Researcher: The target is the U8 snoRNA-decapping enzyme from Mizuhopecten yessoensis, possibly just one domain of it: MSETGWGQLAPYENYGRVDDRKEDFLVISYNEATSEKYATHKHASHTMLLARDPRVLWDLYPSRAAILMQMRFDGVIGFPGGLVDPGEDPVEAANREMVEEVGLDLTKHSISKDNHITSFFNARKSLVLHFFGLEVTLGEFCDIERRNLQAPDYGSEVLFYYSIHQDI

The starting design is a 78-residue minibinder: GFFSIELSPEFLKNLLSLLDGDFDDEEDAADAFFAFEDAANEAFEKVRKKYPDGNYTVEVDIFIDKDGKAKLQIEVYR

Computed backbone of the complex, before any changes:
């Protein structure tokens, strides 16, 4: 499935997770992940941008949620994010990536350590991933989608919108 | 056009936990992270096979049908 790829992405596959499996990752606490033990590892931050949608779809489905996902350079769809830069912590990287990739307005919403969901480590790749969640209003979610055309990395992303609802 | 993919009960549990932020532990959160990515990539793989050319907008809806089964519905626009 993942080996079919989306476009020409071979030069970037080493940073993607095309061949990764969840069994290759070990959950670790944020404090351990940001300790000296992992200081020389590569770190990446990814954010689930979430908005609850109170509308009833087709008069049958109760409220749903919207979640933003994007196509990475390696052709894999994932949560917005990327590598933590030198001198940056995972929270700073999460905020920077959201500005760059989706046009998040930090004066309205920002990510803090309270938004951390989990961290996990891949020993084979010497990579630590940090996963954050950020809930915004539906109006702000729509504003963010509109602004993604103006994000610095525009043209390399595909937006992916999830809607969650239940049968009545 | 659109098409549907049935989702596993485990995916549904992880998805609802992820959306509500109600994880019992960090292992469940990690499971949700990968389950969401797998579902998204499966959906886009089907889109790419069916519409190999050009740019498109893809909307994915997840819902629970009358039998309690989670379904992933994919709509494609050009």
């Amino acid at each position: 499935m993942s080996e079919t790829g989306w476009g020409q992405l071979a030069p970037y596959e080493n940073y993607g997770r095309v061949d990764d499996r969840k069994e290759d990752f070990l959950v670790i606490s944020y404090n351990e992940a940001t300790s000296e033990k992992y200081a020389t590892h590569k770190h990446a931050s990814h954010t689930m941008l979430l908005a609850r949608d109170p509308r009833v779809l087709w008069d049958l489905y109760p409220s749903r949620a919207a979640i933003l996902m994007q196509m990475r350079f390696d052709g894999v769809i994932g949560f917005p994010g990327g590598l933590v830069d030198p001198g940056e912590d995972p929270v700073e990287a999460a905020n920077r990536e959201m500005v760059e990739e989706v046009g998040l307005d930090l004066t309205k919403h920002s990510i803090s350590k309270d938004n951390h969901i989990t961290s996990f480590f891949n020993a084979r790749k010497s990579l630590v991933l940090h996963f954050f969640g950020l809930e915004v209003t539906l109006g702000e979610f729509c504003d963010i989608e509109r602004r993604n055309l103006q994000a610095p990395d525009y043209g390399s992303e595909v937006l992916f919108y999830y809607s969650i609802h239940q049968d009545i | 056009g659109f098409f549907s993919i049935e989702l596993s009960p485990e995916f549904l549990k992880n998805l609802l936990s992820l959306l509500d932020g109600d994880f019992d532990d960090e292992e469940d959160a990690a499971d949700a992270f990968f389950a969401f990515e797998d579902a998204a990539n499966e959906a886009f793989e089907k889109v790419r096979k069916k519409y190999p050319d050009g740019n498109y907008t893809v909307e994915v809806d997840i819902f629970i049908d009358k039998d309690g089964k989670a379904k992933l519905q994919i709509e494609v626009y050009r």

How does it sit?

Modeller: Every complex here is modelled, so structures and binding outcomes alike are computed, not measured. The binder's second helix lays Phe33, Phe34, Phe36 and Phe44 across a hydrophobic target surface that includes Ile77, Phe79 and Phe120. Its second strand pairs with the target backbone from Tyr161 to His165, and its first helix adds Leu18 and Leu19. Binder Asp20, Asp31 and Glu37 form salt bridges with target Arg52, Lys22 and Arg17, respectively.

Researcher: What happens with Phe36 to Trp and Ala43 to Arg, both in the binder's second helix?

Modeller: This mutant is predicted to weaken binding. Phe36 rests against target Ile67, Phe79 and Tyr162, while Ala43 has no lasting contact. Tryptophan may crowd that site, but the mutant has no reliable placement, so neither edit can be singled out.

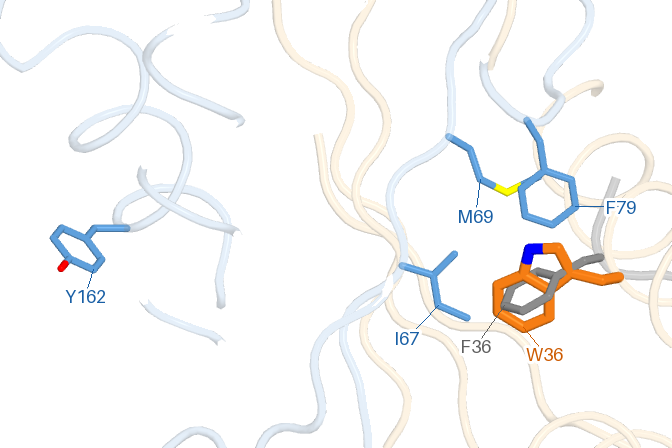
Phe36 to Trp near target Ile67, Phe79 and Tyr162, with the old side chain gray, the new one orange and target residues blue. Here and below, any dashes link polar atoms that lie close in one sampled model; only those that persist from model to model count as bonds in the text.

Researcher: And Phe33 to Trp with Phe44 to Trp, in the same helix?

Modeller: Predicted binding is essentially unchanged. The binder shifts, with Trp33 keeping target Phe79 and Phe131 but trading Phe120 for Met48 and Ile117. Trp44 adds target Met71 to Ile77. Both sites seem to have room for larger rings, but the starting design remains the current lead.

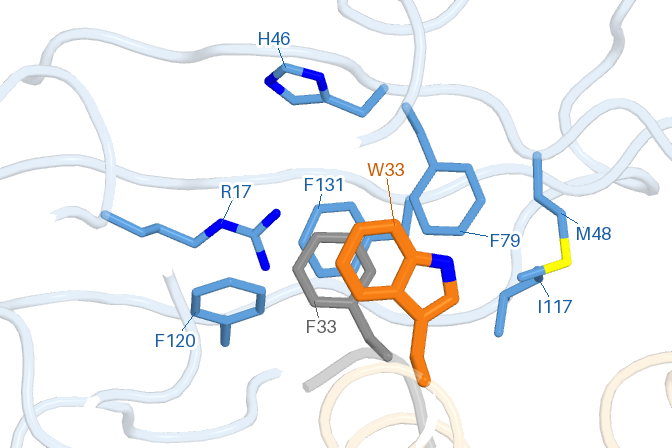
Phe33 to Trp among target Met48, Phe79, Ile117, Phe120 and Phe131.

Researcher: What about Ala40 to Val in that helix and Ile62 to Asn in the second strand?

Modeller: Affinity is expected to stay about the same, so neither is kept. Val40 touches the same target residues as alanine: Met69, Ile77 and Phe160. In a shifted pose, Asn62 loses target Ile164 but retains Tyr162, and its backbone bonds to Tyr161 and Ser163 instead of Ser163 and His165. Backbone pairing may explain why a polar side chain is tolerated.

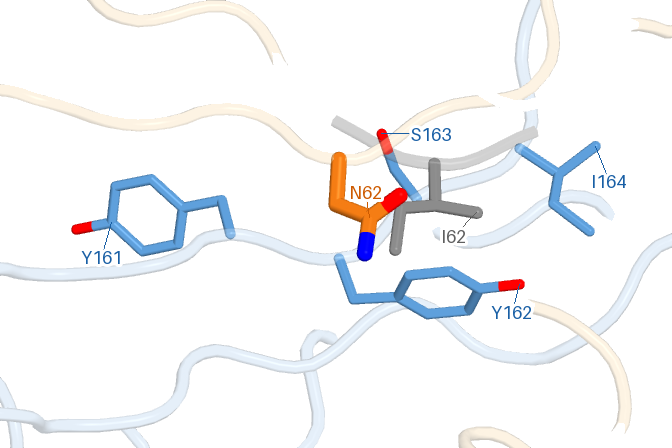
Ile62 to Asn beside target Tyr161, Tyr162, Ser163 and Ile164.

Researcher: How about Phe23 to Met, in a loop, with Asn41 to Asp in the second helix?

Modeller: The pair is expected to reduce affinity. Phe23 touches target Ile117, and Asn41 hydrogen-bonds to the backbone of target Ile77. If the asparagine is the donor, aspartate could not replace it, though the mutant's position is too uncertain to check.

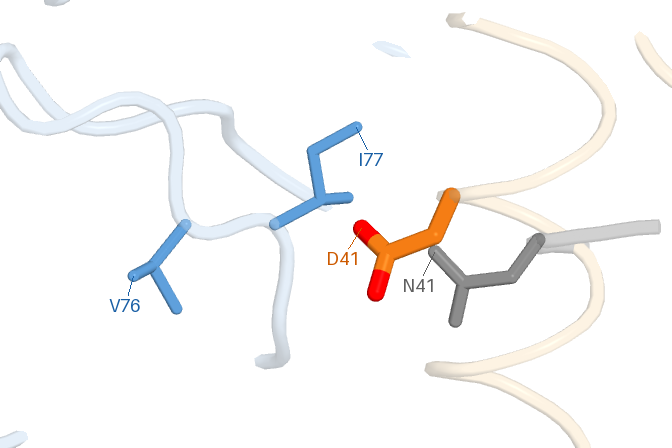
Asn41 to Asp next to target Val76 and Ile77.

Researcher: What of Leu19 to Val in the first helix and Ala39 to Tyr in the second?

Modeller: These are predicted to strengthen binding, and the mutant becomes the current lead. Val19 keeps target Ile67 and Ile164 but gives up Ala65 and a backbone hydrogen bond to Arg52. Tyr39 reaches target Leu9, where alanine had no stable partner. As the binder shifts, its Phe3 and Ile5 meet target Trp6 and Leu9. Covering the target's N-terminal stretch may help, although the edits' contributions cannot be separated.

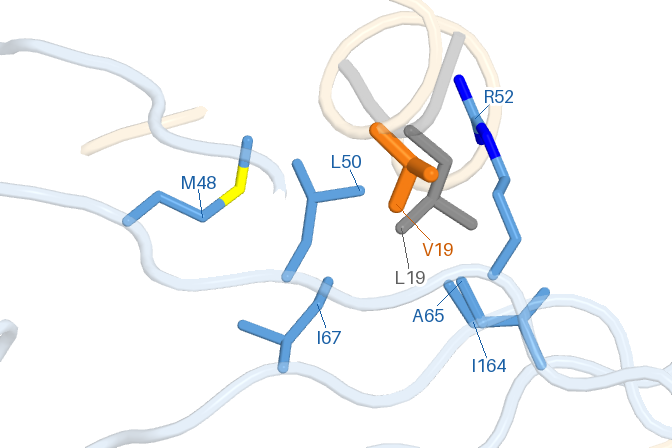
Leu19 to Val near target Arg52, Ala65, Ile67 and Ile164.

Researcher: On that lead, what do Phe2 to Ser, near the N-terminus, and Lys50 to Asn, in the second helix, do?

Modeller: Predicted binding is reduced, with no dependable pose. Phe2 lies against target Ser2, and serine offers much less surface. Lys50 has no persistent partner, but asparagine favors helices less, so either edit could matter.

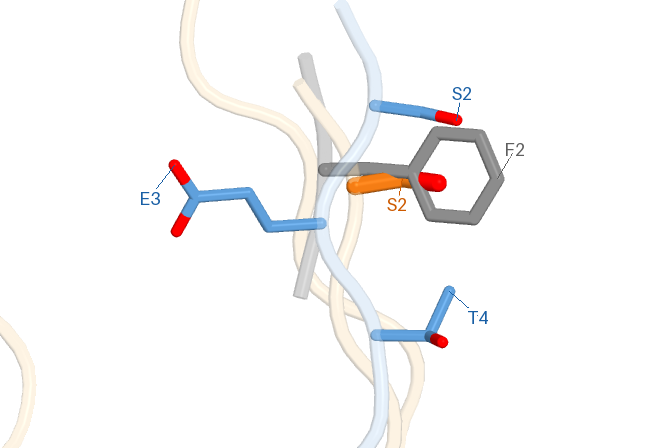
Phe2 to Ser by target Ser2, Glu3 and Thr4, with the mutant laid onto the earlier design's pose.

Researcher: What about Phe3 to Trp in the first strand, Glu37 to Ala in the second helix and Leu72 to Glu in the third strand?

Modeller: Together they are predicted to diminish binding. In the lead, Phe3 contacts target Trp6, Glu37 lies over Gly78 and Phe79, and Leu72 grazes Tyr162. The mutant cannot be placed with confidence. Lost surface at 37 or a new charge at a hydrophobic position are both plausible causes.

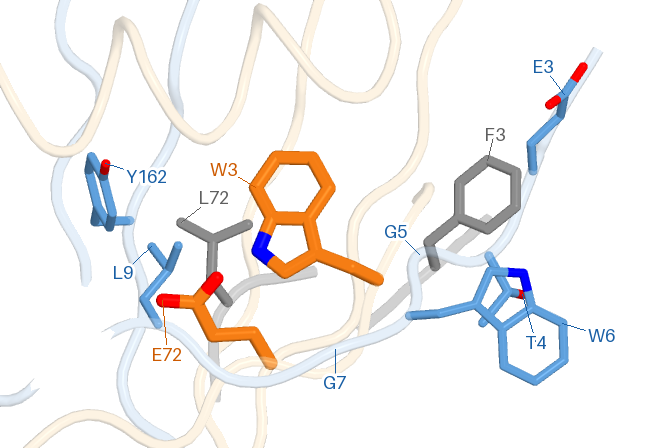
Phe3 to Trp and Leu72 to Glu, with target Trp6, Leu9 and Tyr162.

Researcher: And Leu16 to Val in the first helix with Ala29 to Ser in the second?

Modeller: Affinity is expected to fall. Leu16 leans on target Arg64 and Ala29 on target Thr118. Both replacements are poorer helix formers, which might loosen these contacts, but no trustworthy pose emerges to show it.

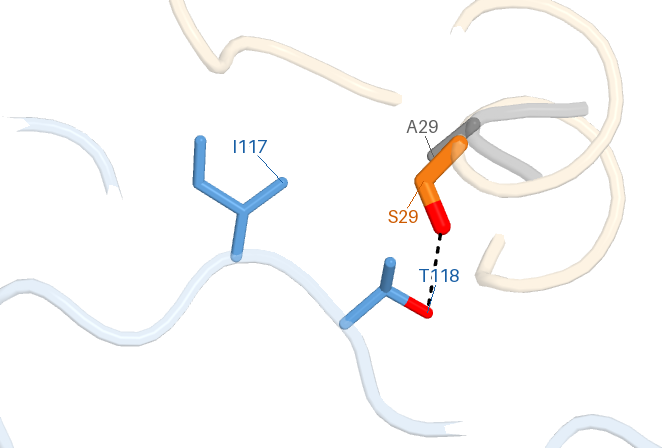
Ala29 to Ser beside target Ile117 and Thr118.

Researcher: How do Phe44 to Tyr, Tyr56 to Trp in a loop, and Val60 to Ile in the second strand fare?

Modeller: Predicted binding is about level, and the lead stays. Tyr44 preserves the contacts with target Met71, Ile77 and Phe160, as a similar ring might. Trp56 loses a marginal touch on target Val158. Ile60 retains target Tyr162 but loses Phe160 and the backbone bond to Tyr161. Binder Phe36 regains target Ile67, perhaps offsetting that.

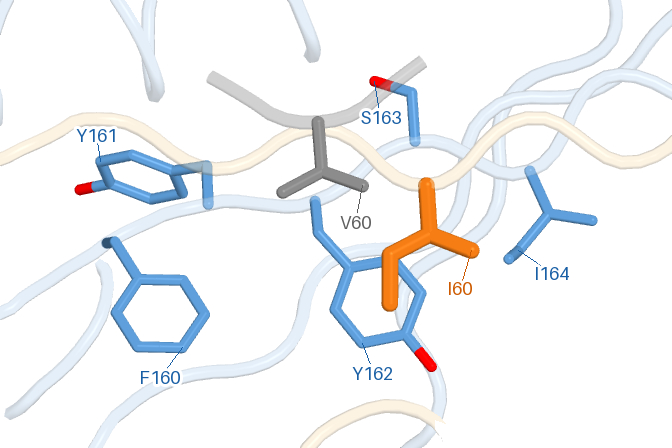
Val60 to Ile against target Phe160, Tyr161 and Tyr162.

Researcher: What about Ala35 to Ile in the second helix, Ile62 to Gln, and Glu75 to Met in the third strand?

Modeller: This mutant is predicted to weaken binding greatly, and its placement is unresolved. Ala35 sits against target Tyr12, where isoleucine may be too bulky. Ile62 touches target Tyr162 and pairs with Ser163 and His165, while Glu75 has no regular contact. Asparagine was tolerated at 62, so polarity there is an incomplete explanation.

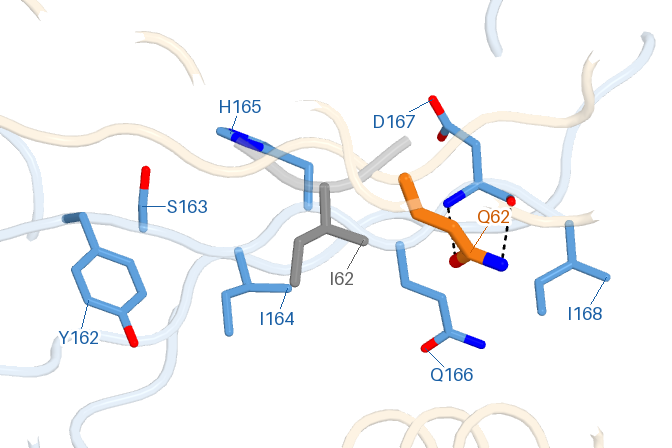
Ile62 to Gln along target Tyr162, Ser163, Ile164 and His165.

Researcher: And Phe2 to Ile with Leu16 to Phe?

Modeller: Predicted binding is reduced. The original residues touch target Ser2 and Arg64, respectively, and the new contacts cannot be read reliably. Both positions also changed in earlier mutants predicted to bind less well, suggesting sensitivity to shape, though neither was changed alone.

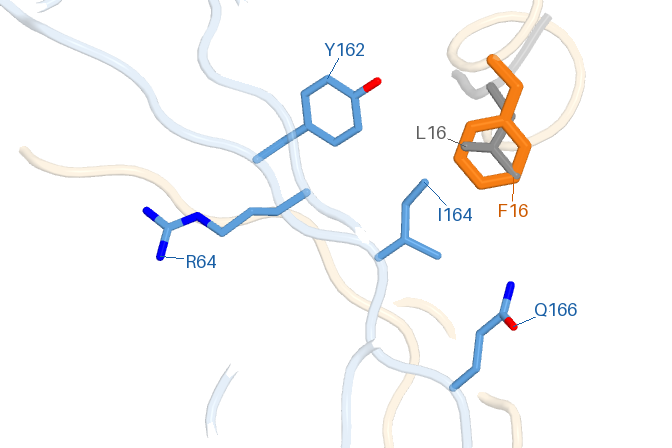
Leu16 to Phe near target Arg64, Tyr162 and Ile164.

Researcher: What comes of Ser4 to Glu in the first strand, Glu10 to Lys in the first helix, and Asn41 to Ser?

Modeller: They are expected to reduce affinity, and they leave the pose uncertain. Ser4 pairs with the backbone of target Trp6, and Glu10 touches target Tyr12. Serine at 41 may be too short to bond to the target's Ile77 backbone, but the two charge changes could also contribute.

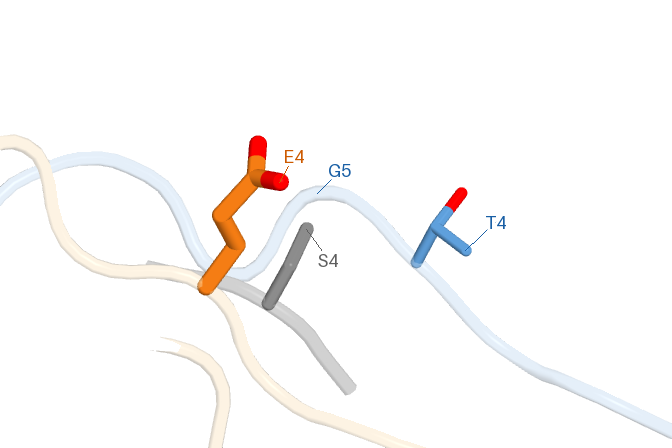
Ser4 to Glu by target Thr4 and Gly5, with the mutant laid onto the earlier design's pose.

Researcher: How about Phe44 to Glu with Phe63 to Tyr in the second strand?

Modeller: Predicted binding is sharply reduced, with no credible pose. Phe63 contacts target Trp58, Tyr61 and His165, and tyrosine preserves its ring. Glutamate at 44 is the likelier cause, since it would put a charge against hydrophobic target Met71, Ile77 and Phe160, where aromatic replacements were tolerated.

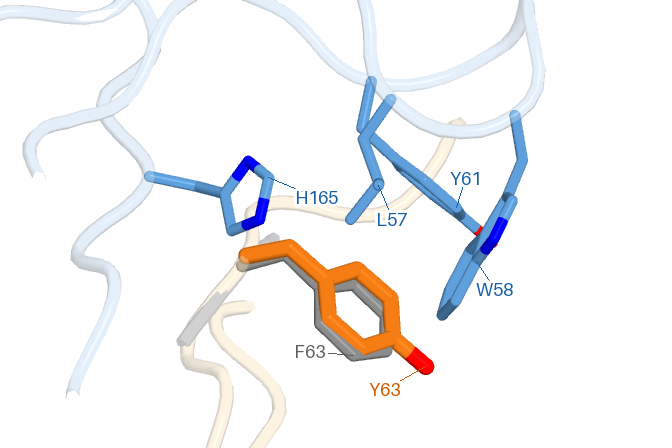
Phe63 to Tyr near target Trp58, Tyr61 and His165.

Researcher: What about Phe3 to Leu, Phe11 to Asp in the first helix, and Phe23 to Tyr?

Modeller: These are predicted to boost binding greatly, and the mutant is now the current lead. Leu3 lets go of target Trp6, and position 11 has no stable contact before or after. Tyr23 meets target Ile117, which Phe23 no longer reached in the previous lead. With a shift in pose, binder Leu18 also gains Ile117 and Phe36 regains target Ile67. Closer hydrophobic packing may contribute, but no single edit can take the credit.

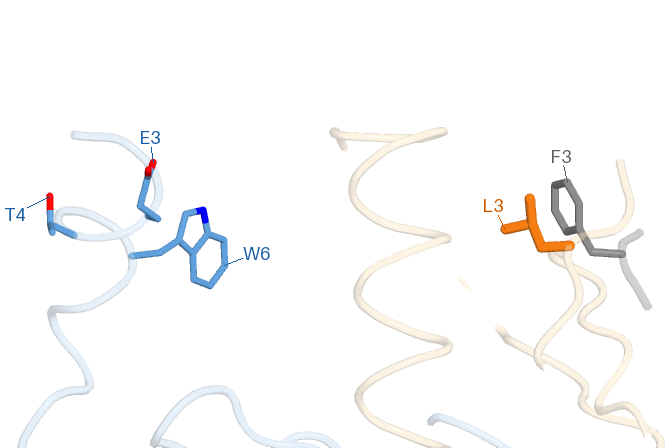
Phe3 to Leu near target Glu3, Thr4 and Trp6.

Researcher: From there, what do Val19 to Phe and Ile64 to Lys, in the second strand, do?

Modeller: They are predicted to diminish binding severely. The binder adopts a different pose, in which Phe19 touches target Met48 and Leu50 and lacks the backbone bond that Val19 makes to Arg52 in the current lead. Lys64 contacts target Pro62, losing Gln166 and the backbone pairing with His165. The ring may be too large, or the lysine may disturb the strand.

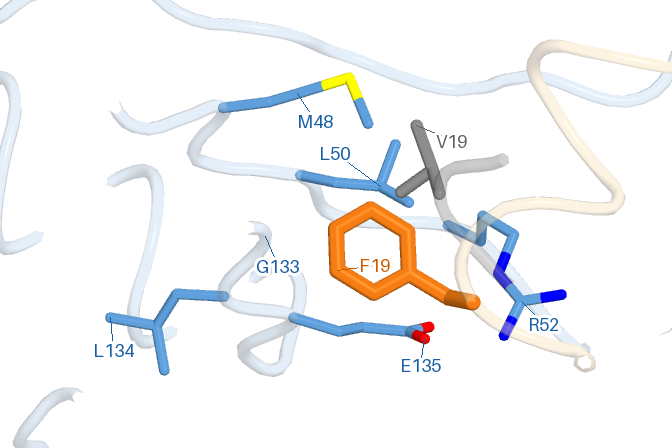
Val19 to Phe near target Met48, Leu50 and Arg52, with the old binder laid onto the new pose.

Researcher: And Phe63 to Tyr with Ala70 to Gly in the third strand?

Modeller: This pair is expected to enhance affinity and joins the current lead. Either ring at 63 touches target His165, and position 70 has no steady partner, so the contacts do not explain the gain. The result fits the suspicion that Glu44 drove the earlier loss with Tyr63, though the background differs.

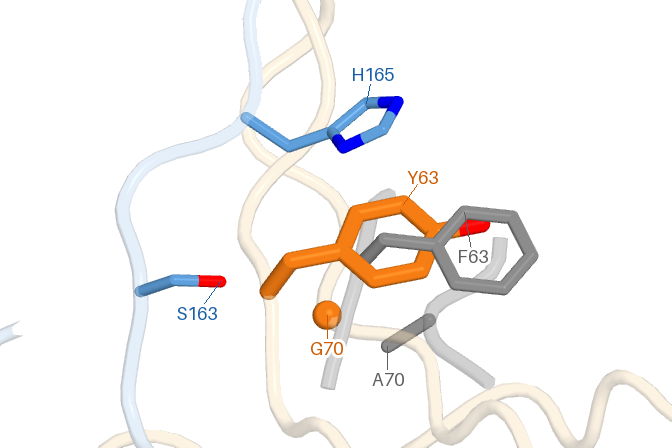
Phe63 to Tyr and Ala70 to Gly, with target Ser163 and His165.

Researcher: What about Phe34 to Ile in the second helix with Tyr56 to Phe?

Modeller: A large drop in affinity is predicted. Ile34 keeps target Phe25 and Phe120 but loses Lys22, and Phe56 loses the backbone bond to target Glu157. The binder shifts and gains contacts with target Trp6, Leu9 and Tyr12, which apparently do not compensate.

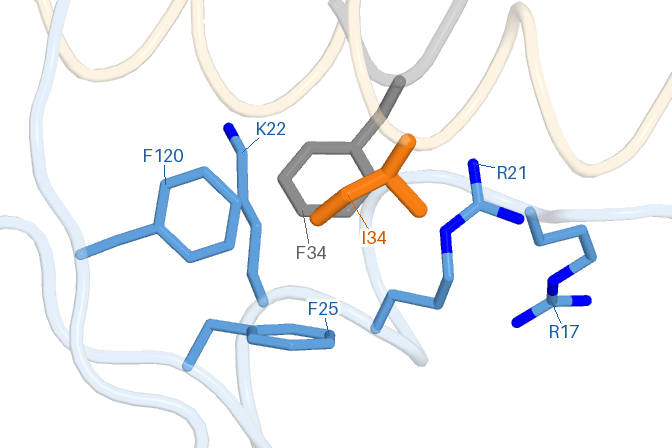
Phe34 to Ile among target Lys22, Phe25 and Phe120.

Researcher: And Leu3 to Phe with Phe34 to Ile?

Modeller: This is predicted to weaken binding, so the lead stands. Neither residue at 3 holds a target contact, while Ile34 retains only target Phe25, losing Lys22 and Phe120. Both Ile34 mutants lose Lys22, suggesting that a broad ring spans this site better than a branched chain.

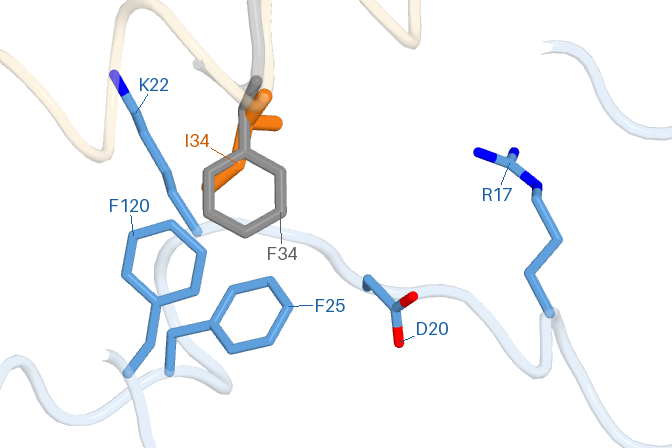
Phe34 to Ile beside target Arg17, Lys22, Phe25 and Phe120.

Researcher: Which design is best overall?

Modeller: It carries Phe3 to Leu, Phe11 to Asp, Leu19 to Val, Phe23 to Tyr, Ala39 to Tyr, Phe63 to Tyr and Ala70 to Gly. Its modelled interface is confident, and predicted binding is greatly improved over the start.

The final sequence is: GFLSIELSPEDLKNLLSLVDGDYDDEEDAADAFFAFEDYANEAFEKVRKKYPDGNYTVEVDIYIDKDGKGKLQIEVYR

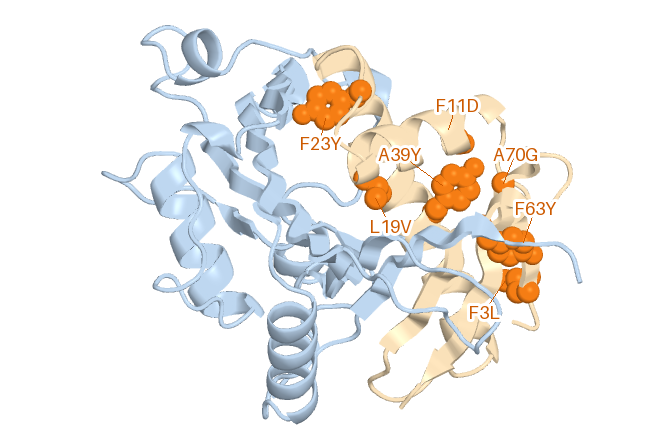
The whole final complex, with the target pale blue, the binder pale orange and side chains that differ from the start as orange spheres.

Researcher: So what does this target want from a binder?

Modeller: The predictions favor an aromatic helix face beside a paired strand. On the binder, that means rings at 33 and 44, where tryptophan is tolerated, phenylalanine at 34 and 36, and a small hydrophobic residue at 40. Leu18 and Tyr23 cover target Ile117, with a compact aliphatic residue at 19. Binder Asn41 bonds to the target's Ile77 backbone, and acids at 20, 31 and 37 meet target Arg64, Lys22 and Arg17. Binder residues 56 to 64 pair with the target backbone from Glu157 to His165.

The predictions disfavor charge at 44 or 64, isoleucine at 34, extra bulk at 19, 35 or 36, and replacing Phe2, Leu16 or Asn41. Each of those changes came with other edits, so these cautions are inferences.